Interviewer: What is the target, and where does the binder sit?

Designer: It is Neut_0373, a PKHD-type hydroxylase from Nitrosomonas eutropha. An 83-residue minibinder lies against two of its helical stretches, where alanines and leucines are bordered by polar residues. All structures and changes in binding here are computed, not measured.

Interviewer: The target sequence is: MLLTIDNVLTEEELAAASSLLAESAWVSGLVTAGAQAAKVKNNQQLPEDSPQMAALRGLVLGALNRNALFFTATLPKKIMPPFFNRYSGKTNHYGFHVDNAMRMLPDGVGYVRADVSATLFLSNPQTYDGGELVINDTFGQQSVKLQAGSMVIYPSSSVHQVTPVTHGERIACFMFIQSMVRDPNQRRLLYEMDMALLQLRQNIGETEAVVSLTGTYHNLLRQWAES

The starting binder is: SKFRKELKKFLEYAKKNEKKISKSGRALLKYLISLHKNEPDDYFDDPQEQEYIIIQVEYIIDSASPKVGKKLKKFAKKMLKAM

Predicted complex (target, then binder):
């Protein structure tokens, strides 16, 4: 399931993130690449030991903790501490790849299973050329280039690329989510049911049928979720 | 919320001395002031949100002049005790 989530960051959060990133130093993105990804990865990444990293991660994770759509769409159990990347100049693309299934935590203790991948756009799309996130699905390719502060989520099993940035600079935050609901089909059904229930409550209120379906949603969630 | 009250004291001192704080520290200060204004009182009792706030507070302290940073640390210690 590919889903866009608008306005994940407020104006103040985006301004704070932009100011932190403007003061940041960047290194080769190869520091987080596996062997196969390294052949196609040509970008920069914020180093793990950057003075700005903790503040940037706190801004992003705090914003996600307040986002009900992110919660219902991903049902997060664990979120890999976010990474920050930059595409510009000669380090301007990331060819087609699939994300590693298991990601080691930055402290080297434990793993996160990558069920859902997310990209939070941090550059205004009018300030750079190219830099589309292109995601392969069964019906073709989806091309994504969002406003700064907006996010796209997609299955971590998807083959995807970032097209060459030919002008300007693309900065984004990316992360991996281990979901409480491992099965992508079950996760999609819960999301669709929750969104349909929201629309019904808005249109017809808390009728007996809406209450019953809300109960069914929670019982399916209890049956399928792992804590 | 005791944590929210101590945060307010930190933010007031930092705002009065913002010229001694870096540009990125001032941007985080503006963000925390907005957060304090707009979120309900019980938001500031959530341990996870407190942790995120403390991370931003520590960045602001480190981005300040030594004299202002030292005084900001005193306010931050009271916030930590209120967690």
């Amino acid at each position: 399931m590919l889903l866009t989530i608008d306005n994940v960051l407020t104006e103040e959060e985006l301004a704070a993130a932009s100011s932190l990133l403007a003061e940041s130093a960047w290194v080769s993105g190869l520091v987080t690449a596996g062997a196969q990804a390294a052949k196609v990865k040509n970008n920069q990444q914020l180093p793990e030991d950057s003075p700005q990293m903790a503040a940037l991660r706190g801004l992003v994770l705090g914003a996600l903790n307040r986002n009900a759509l992110f919660f219902t769409a991903t049902l997060p159990k664990k979120i890999m501490p976010p990474f920050f990347n930059r595409y510009s100049g000669k380090t301007n693309h990331y060819g087609f790849h699939v994300d590693n299934a298991m990601r080691m935590l930055p402290d080297g203790v434990g793993y996160v299973r990558a069920d859902v991948s997310a990209t939070l756009f941090l550059s205004n799309p009018q300030t750079y050329d190219g830099g589309e996130l292109v995601i392969n699905d069964t019906f073709g390719q989806q091309s994504v280039k969002l406003q700064a502060g907006s996010m796209v989520i997609y299955p971590s099993s998807s083959v995807h690329q970032v097209t060459p940035v030919t002008h300007g600079e693309r900065i984004a935050c990316f992360m991996f989510i281990q979901s409480m609901v491992r099965d992508p089909n079950q996760r999609r059904l819960l999301y669709e049911m929750d969104m349909a229930l929201l629309q019904l409550r808005q249109n017809i209120g808390e009728t007996e049928a809406v209450v019953s379906l809300t109960g069914t949603y929670h019982n399916l969630l209890r049956q399928w979720a792992e804590s | 919320s005791k944590f929210r009250k101590e945060l307010k004291k930190f933010l007031e001192y930092a705002k009065k001395n913002e010229k001694k704080i870096s540009k990125s520290g001032r941007a985080l200060l503006k963000y925390l002031i907005s957060l304090h204004k707009n979120e309900p009182d019980d938001y500031f009792d959530d341990p996870q949100e407190q942790e995120y706030i403390i991370i931003q507070v520590e960045y602001i302290i480190d981005s300040a002049s030594p004299k202002v940073g030292k005084k900001l640390k005193k306010f931050a210690k009271k916030m930590l005790k209120a967690m």

What does the binder replacement H36V do?

Designer: The modelled interface holds level. Neither histidine nor valine at this helix 2 position keeps a contact with the target.

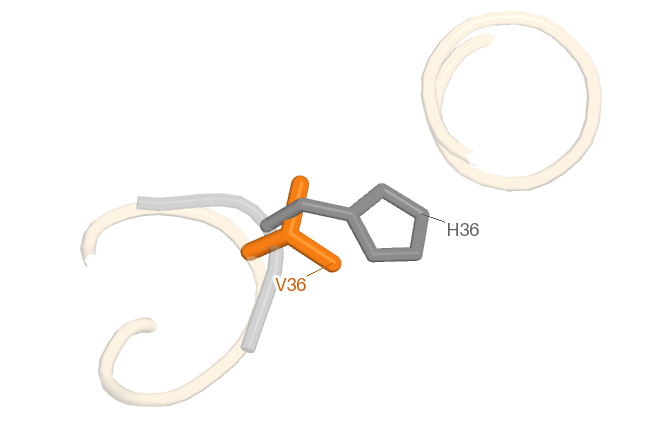
H36V, with no target residue near enough to draw; close-ups show old side chains in gray, new ones in orange and target residues in blue. Dashes in these pictures mark polar contacts in a single prediction; the text counts only contacts that most of the models share.

Interviewer: And S24A/H36V?

Designer: This mutant underperforms in silico. Binder S24, in helix 2, rests against target S19 and L20 and hydrogen-bonds to target E23 through both backbone and side chain. Alanine keeps everything except the side-chain bond. Since H36V alone is neutral, the missing hydroxyl is the likely cause.

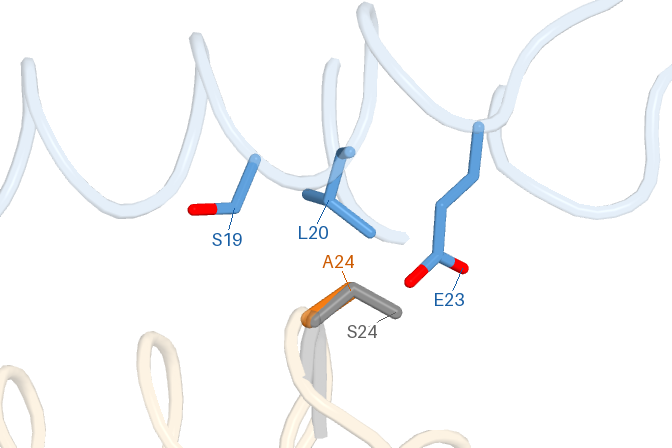
S24A beside target S19, L20 and E23.

Interviewer: How about S24I/L28M?

Designer: The modelled interface deteriorates sharply. Binder L28, also in helix 2, normally nestles against target L20 and L59, but this mutant cannot be placed reliably. Neither replacement can be blamed individually.

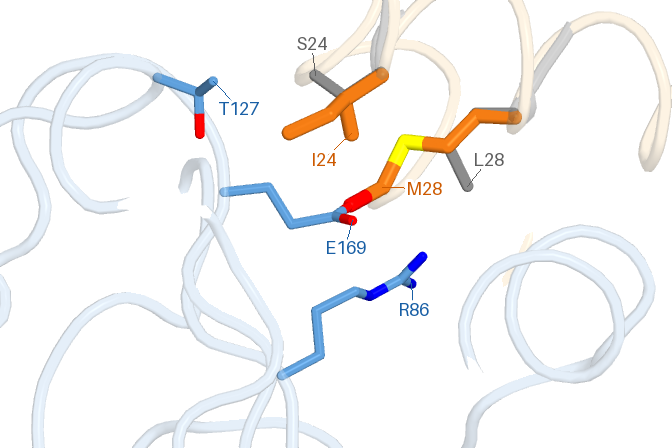
S24I/L28M with target R86, T127 and E169.

Interviewer: What happens with Y31H/Y59F?

Designer: It ties in silico with the incumbent, the best design so far, which is still the start. In helix 4, phenylalanine keeps tyrosine's contacts with target L20, Q52 and A55, suggesting that hydroxyl is dispensable. In helix 2, histidine retains target E12 and E13 but loses L59. Binder Q56 also loses its hydrogen bond, without evident cost.

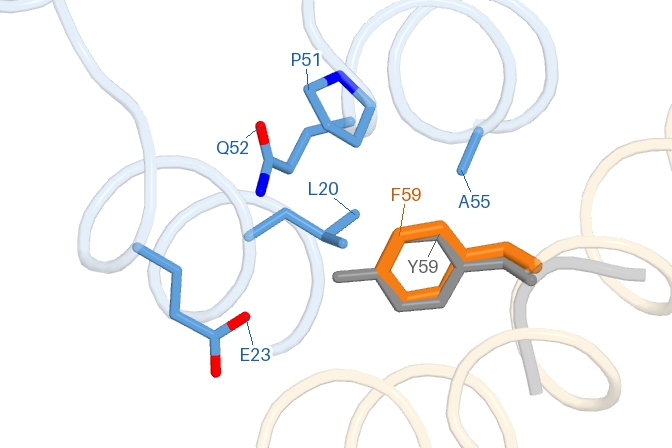
Y59F among target L20, E23, P51, Q52 and A55.

Interviewer: And S24Y/S34N?

Designer: It underperforms badly in silico. The binder sits differently, with Y24 against target V134 and T163, while N34 loses serine's contact with target E12. Tyrosine may be too bulky for the original spot, although the paired replacement clouds that inference.

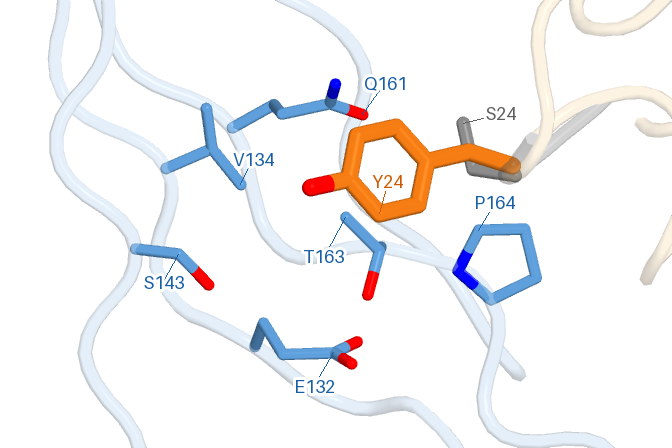
S24Y with target residues including V134 and T163.

Interviewer: What about A27V alone?

Designer: There is a large deterioration in the modelled interface. Binder A27, in helix 2, lies against target A16. Valine also reaches target S19, but binder S24 loses its packing and backbone hydrogen bond. The branched side chain probably disturbs the close fit between helices, which new hydrogen bonds to target E12 and E13 fail to offset.

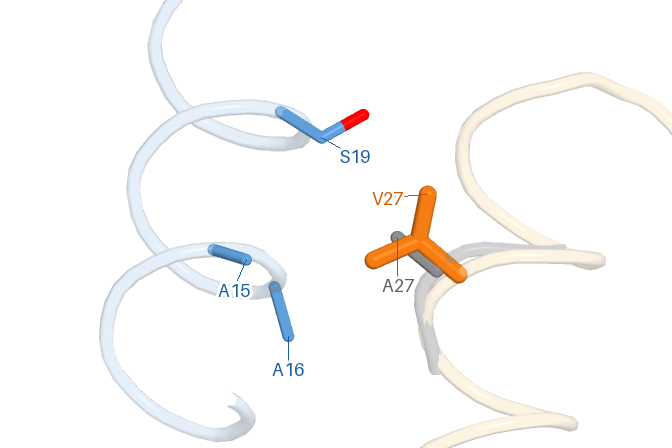
A27V facing target A15, A16 and S19.

Interviewer: How does Y31F/Q56A fare?

Designer: It outperforms the start in silico and becomes the incumbent. Phenylalanine keeps the ring's contacts with target E12, E13 and L59. In helix 4, alanine gives up glutamine's packing against target A55 and L59 and its hydrogen bond to the A55 backbone. Shedding polar groups beside a greasy patch may help, but neither replacement is isolated.

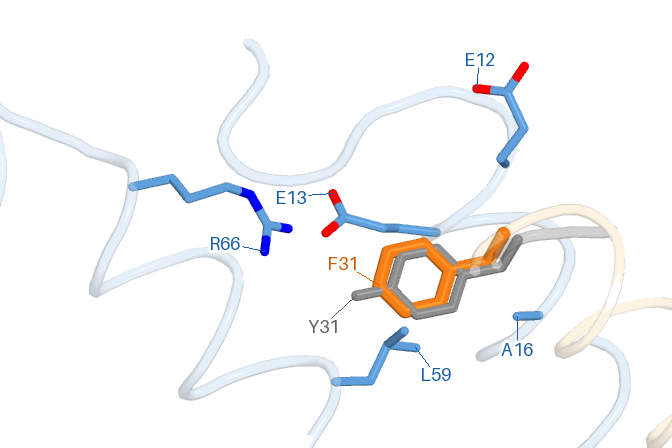
Y31F with target E12, E13, A16, L59 and R66.

Interviewer: And E49D on that background?

Designer: The modelled interface improves, so D49 is carried forward. Both acids hydrogen-bond from helix 4 to target N65. The contacts don't explain the gain, though the shorter aspartate may sacrifice less flexibility in making that bond.

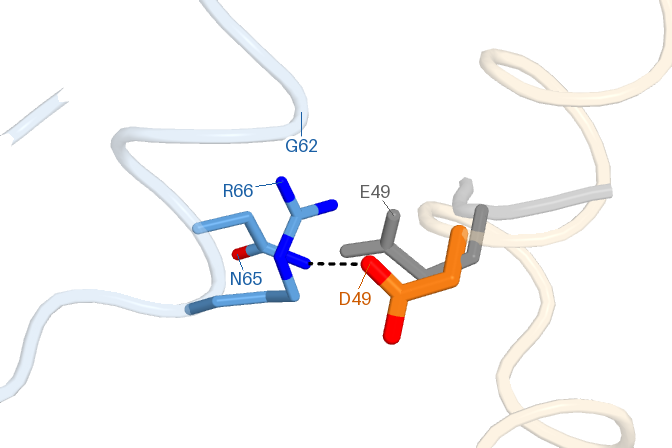
E49D near target G62, N65 and R66.

Interviewer: What does A27V do in this setting?

Designer: Again it underperforms severely in silico. Where alanine fits against target A16, valine leaves the binder with no dependable placement, consistent with too little room.

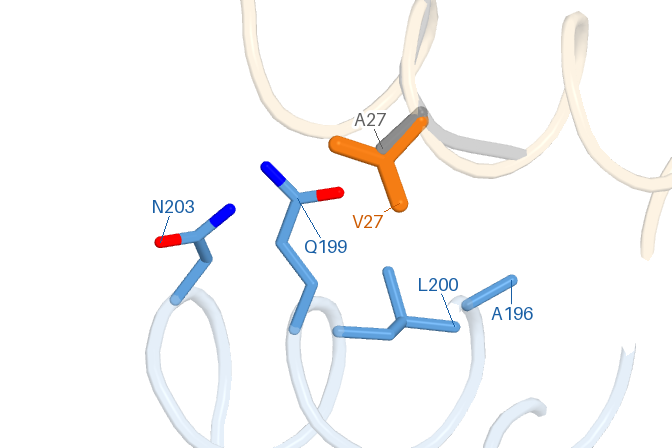
A27V with target A196, Q199, L200 and N203.

Interviewer: And F31Y/G69A?

Designer: The modelled interface is about as good as before, and neither is kept. Tyrosine touches target E12 and E13 but loses L59, while binder position 69, in helix 5, makes no lasting contact either way. This cautions against crediting phenylalanine alone for the earlier gain.

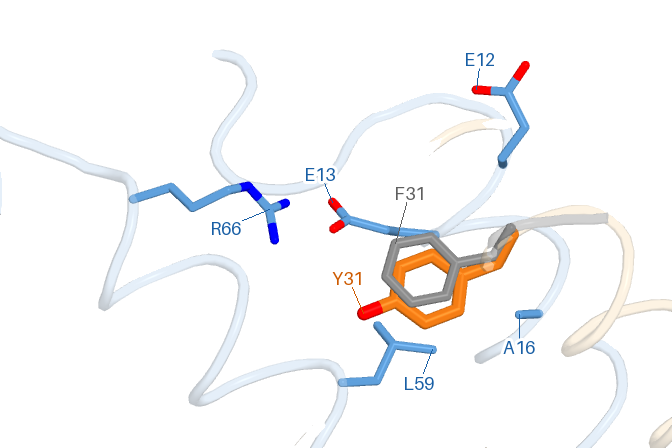
F31Y with target E12, E13, A16, L59 and R66.

Interviewer: What about K23A?

Designer: It underperforms slightly in silico. Both lysine and alanine, in helix 2, only graze target S19 and E23. Contacts offer little explanation, though lysine's charge might attract that glutamate from a distance.

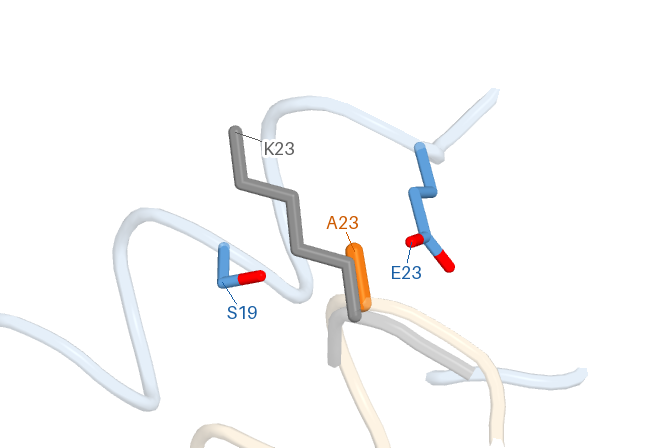
K23A near target S19 and E23.

Interviewer: How does A56L/F75Y do?

Designer: The modelled interface improves, making this the incumbent. Leucine reaches target A55 and L59, where alanine had no stable contact. Binder position 75, in helix 5, engages the target with neither ring. Added hydrophobic packing is a plausible reason, but the two replacements are not separated.

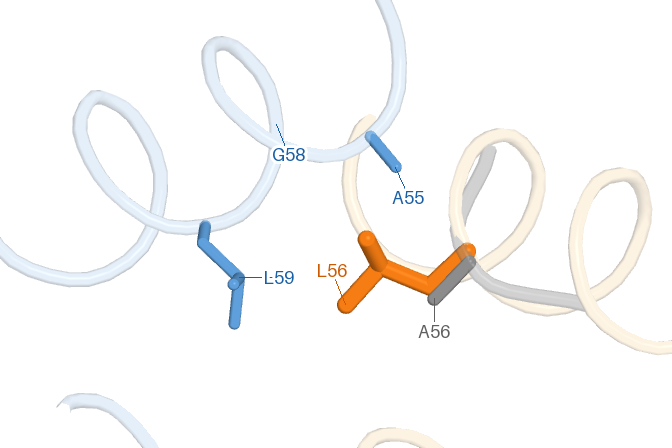
A56L beside target A55, G58 and L59.

Interviewer: And F31Y/S34Y?

Designer: This mutant underperforms by a wide margin in silico. Y31 adds hydrogen bonds to target E13 and R66, and Y34 touches target E12 as serine did. However, binder A27 and L28 lose target A16, and binder S24 loses target S19. As Y31 is tolerated elsewhere, bulk at 34, or the two tyrosines together, may lever helix 2 away.

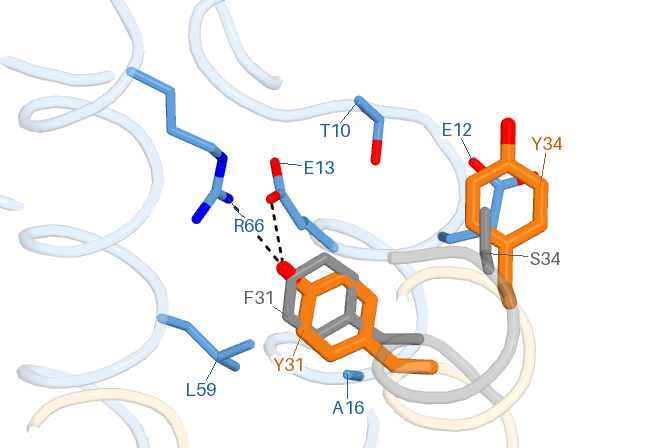
F31Y/S34Y with target residues including E12, E13 and R66.

Interviewer: What comes of I55P/L56P?

Designer: It draws level in silico, and the incumbent stays. P55 keeps isoleucine's contact with target A54, while P56 holds target A55 but loses L59. Proline usually strains a helix, but extra packing by binder Y52 and Y59 may compensate.

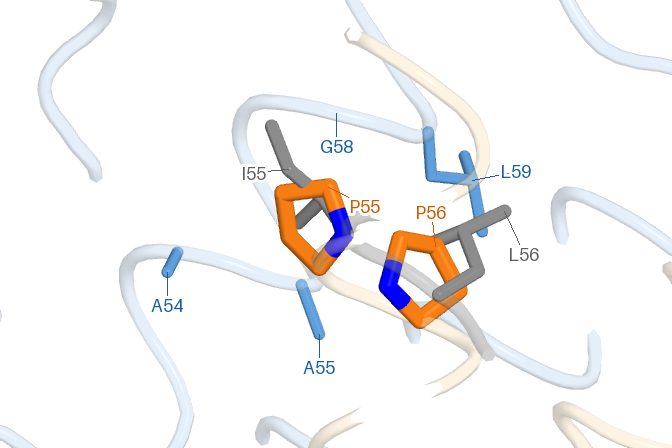
I55P/L56P facing target A54, A55, G58 and L59.

Interviewer: And L28Y/D49T?

Designer: The modelled interface deteriorates greatly. Leucine had contacted target A16, L20 and L59, and aspartate had bonded to target N65; now no trustworthy arrangement emerges. Crowding by tyrosine is plausible, but threonine could also contribute.

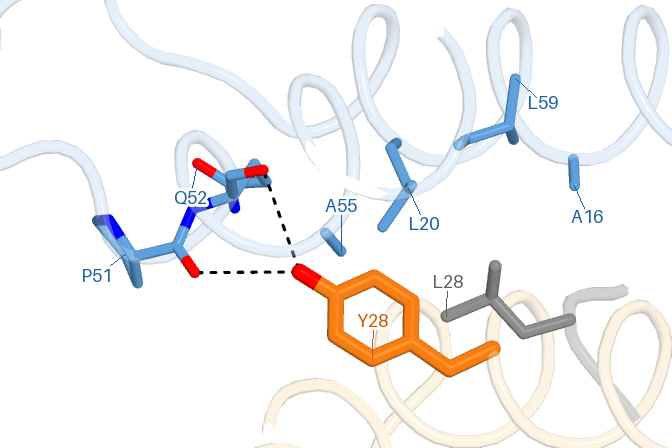
L28Y with target residues including A16, L20 and L59.

Interviewer: Which design comes out best overall?

Designer: The one carrying Y31F/E49D/Q56L/F75Y. It far outperforms the start in silico, and its interface is predicted with confidence. Its sequence is: SKFRKELKKFLEYAKKNEKKISKSGRALLKFLISLHKNEPDDYFDDPQDQEYIIILVEYIIDSASPKVGKKLKKYAKKMLKAM

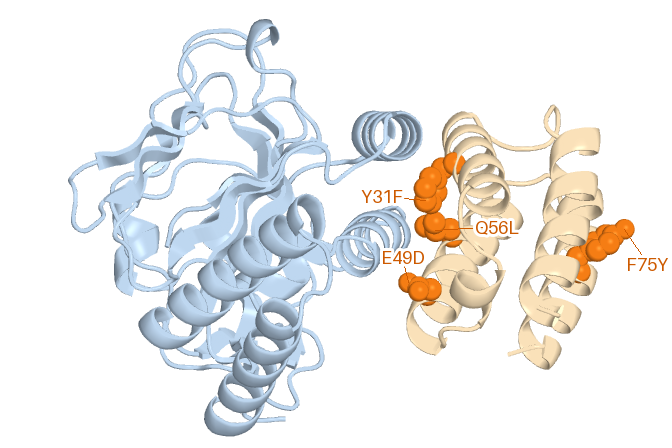
The final complex, with the target pale blue, the binder pale orange and side chains that differ from the start as orange spheres.

Interviewer: So what does this target want from a binder?

Designer: On binder helix 2, the predictions favor a close fit: serine at 24 to bond with target E23, alanine at 27 against target A16, leucine at 28 among target A16, L20 and L59, and a ring at 31. Keeping binder K23 appears to help slightly.

On helix 4, they favor aspartate at 49 for target N65 and, less certainly, a nonpolar residue at 56. Binder Y52, I55 and an aromatic at 59 extend the packing, while binder Y43, in helix 3, hydrogen-bonds to target R66.

They argue against valine at 27, against losing the hydroxyl at 24 and, from paired replacements only, against bulkier residues at 24, 28 and 34. Extra hydrogen bonds are not expected to repay unseating helix 2.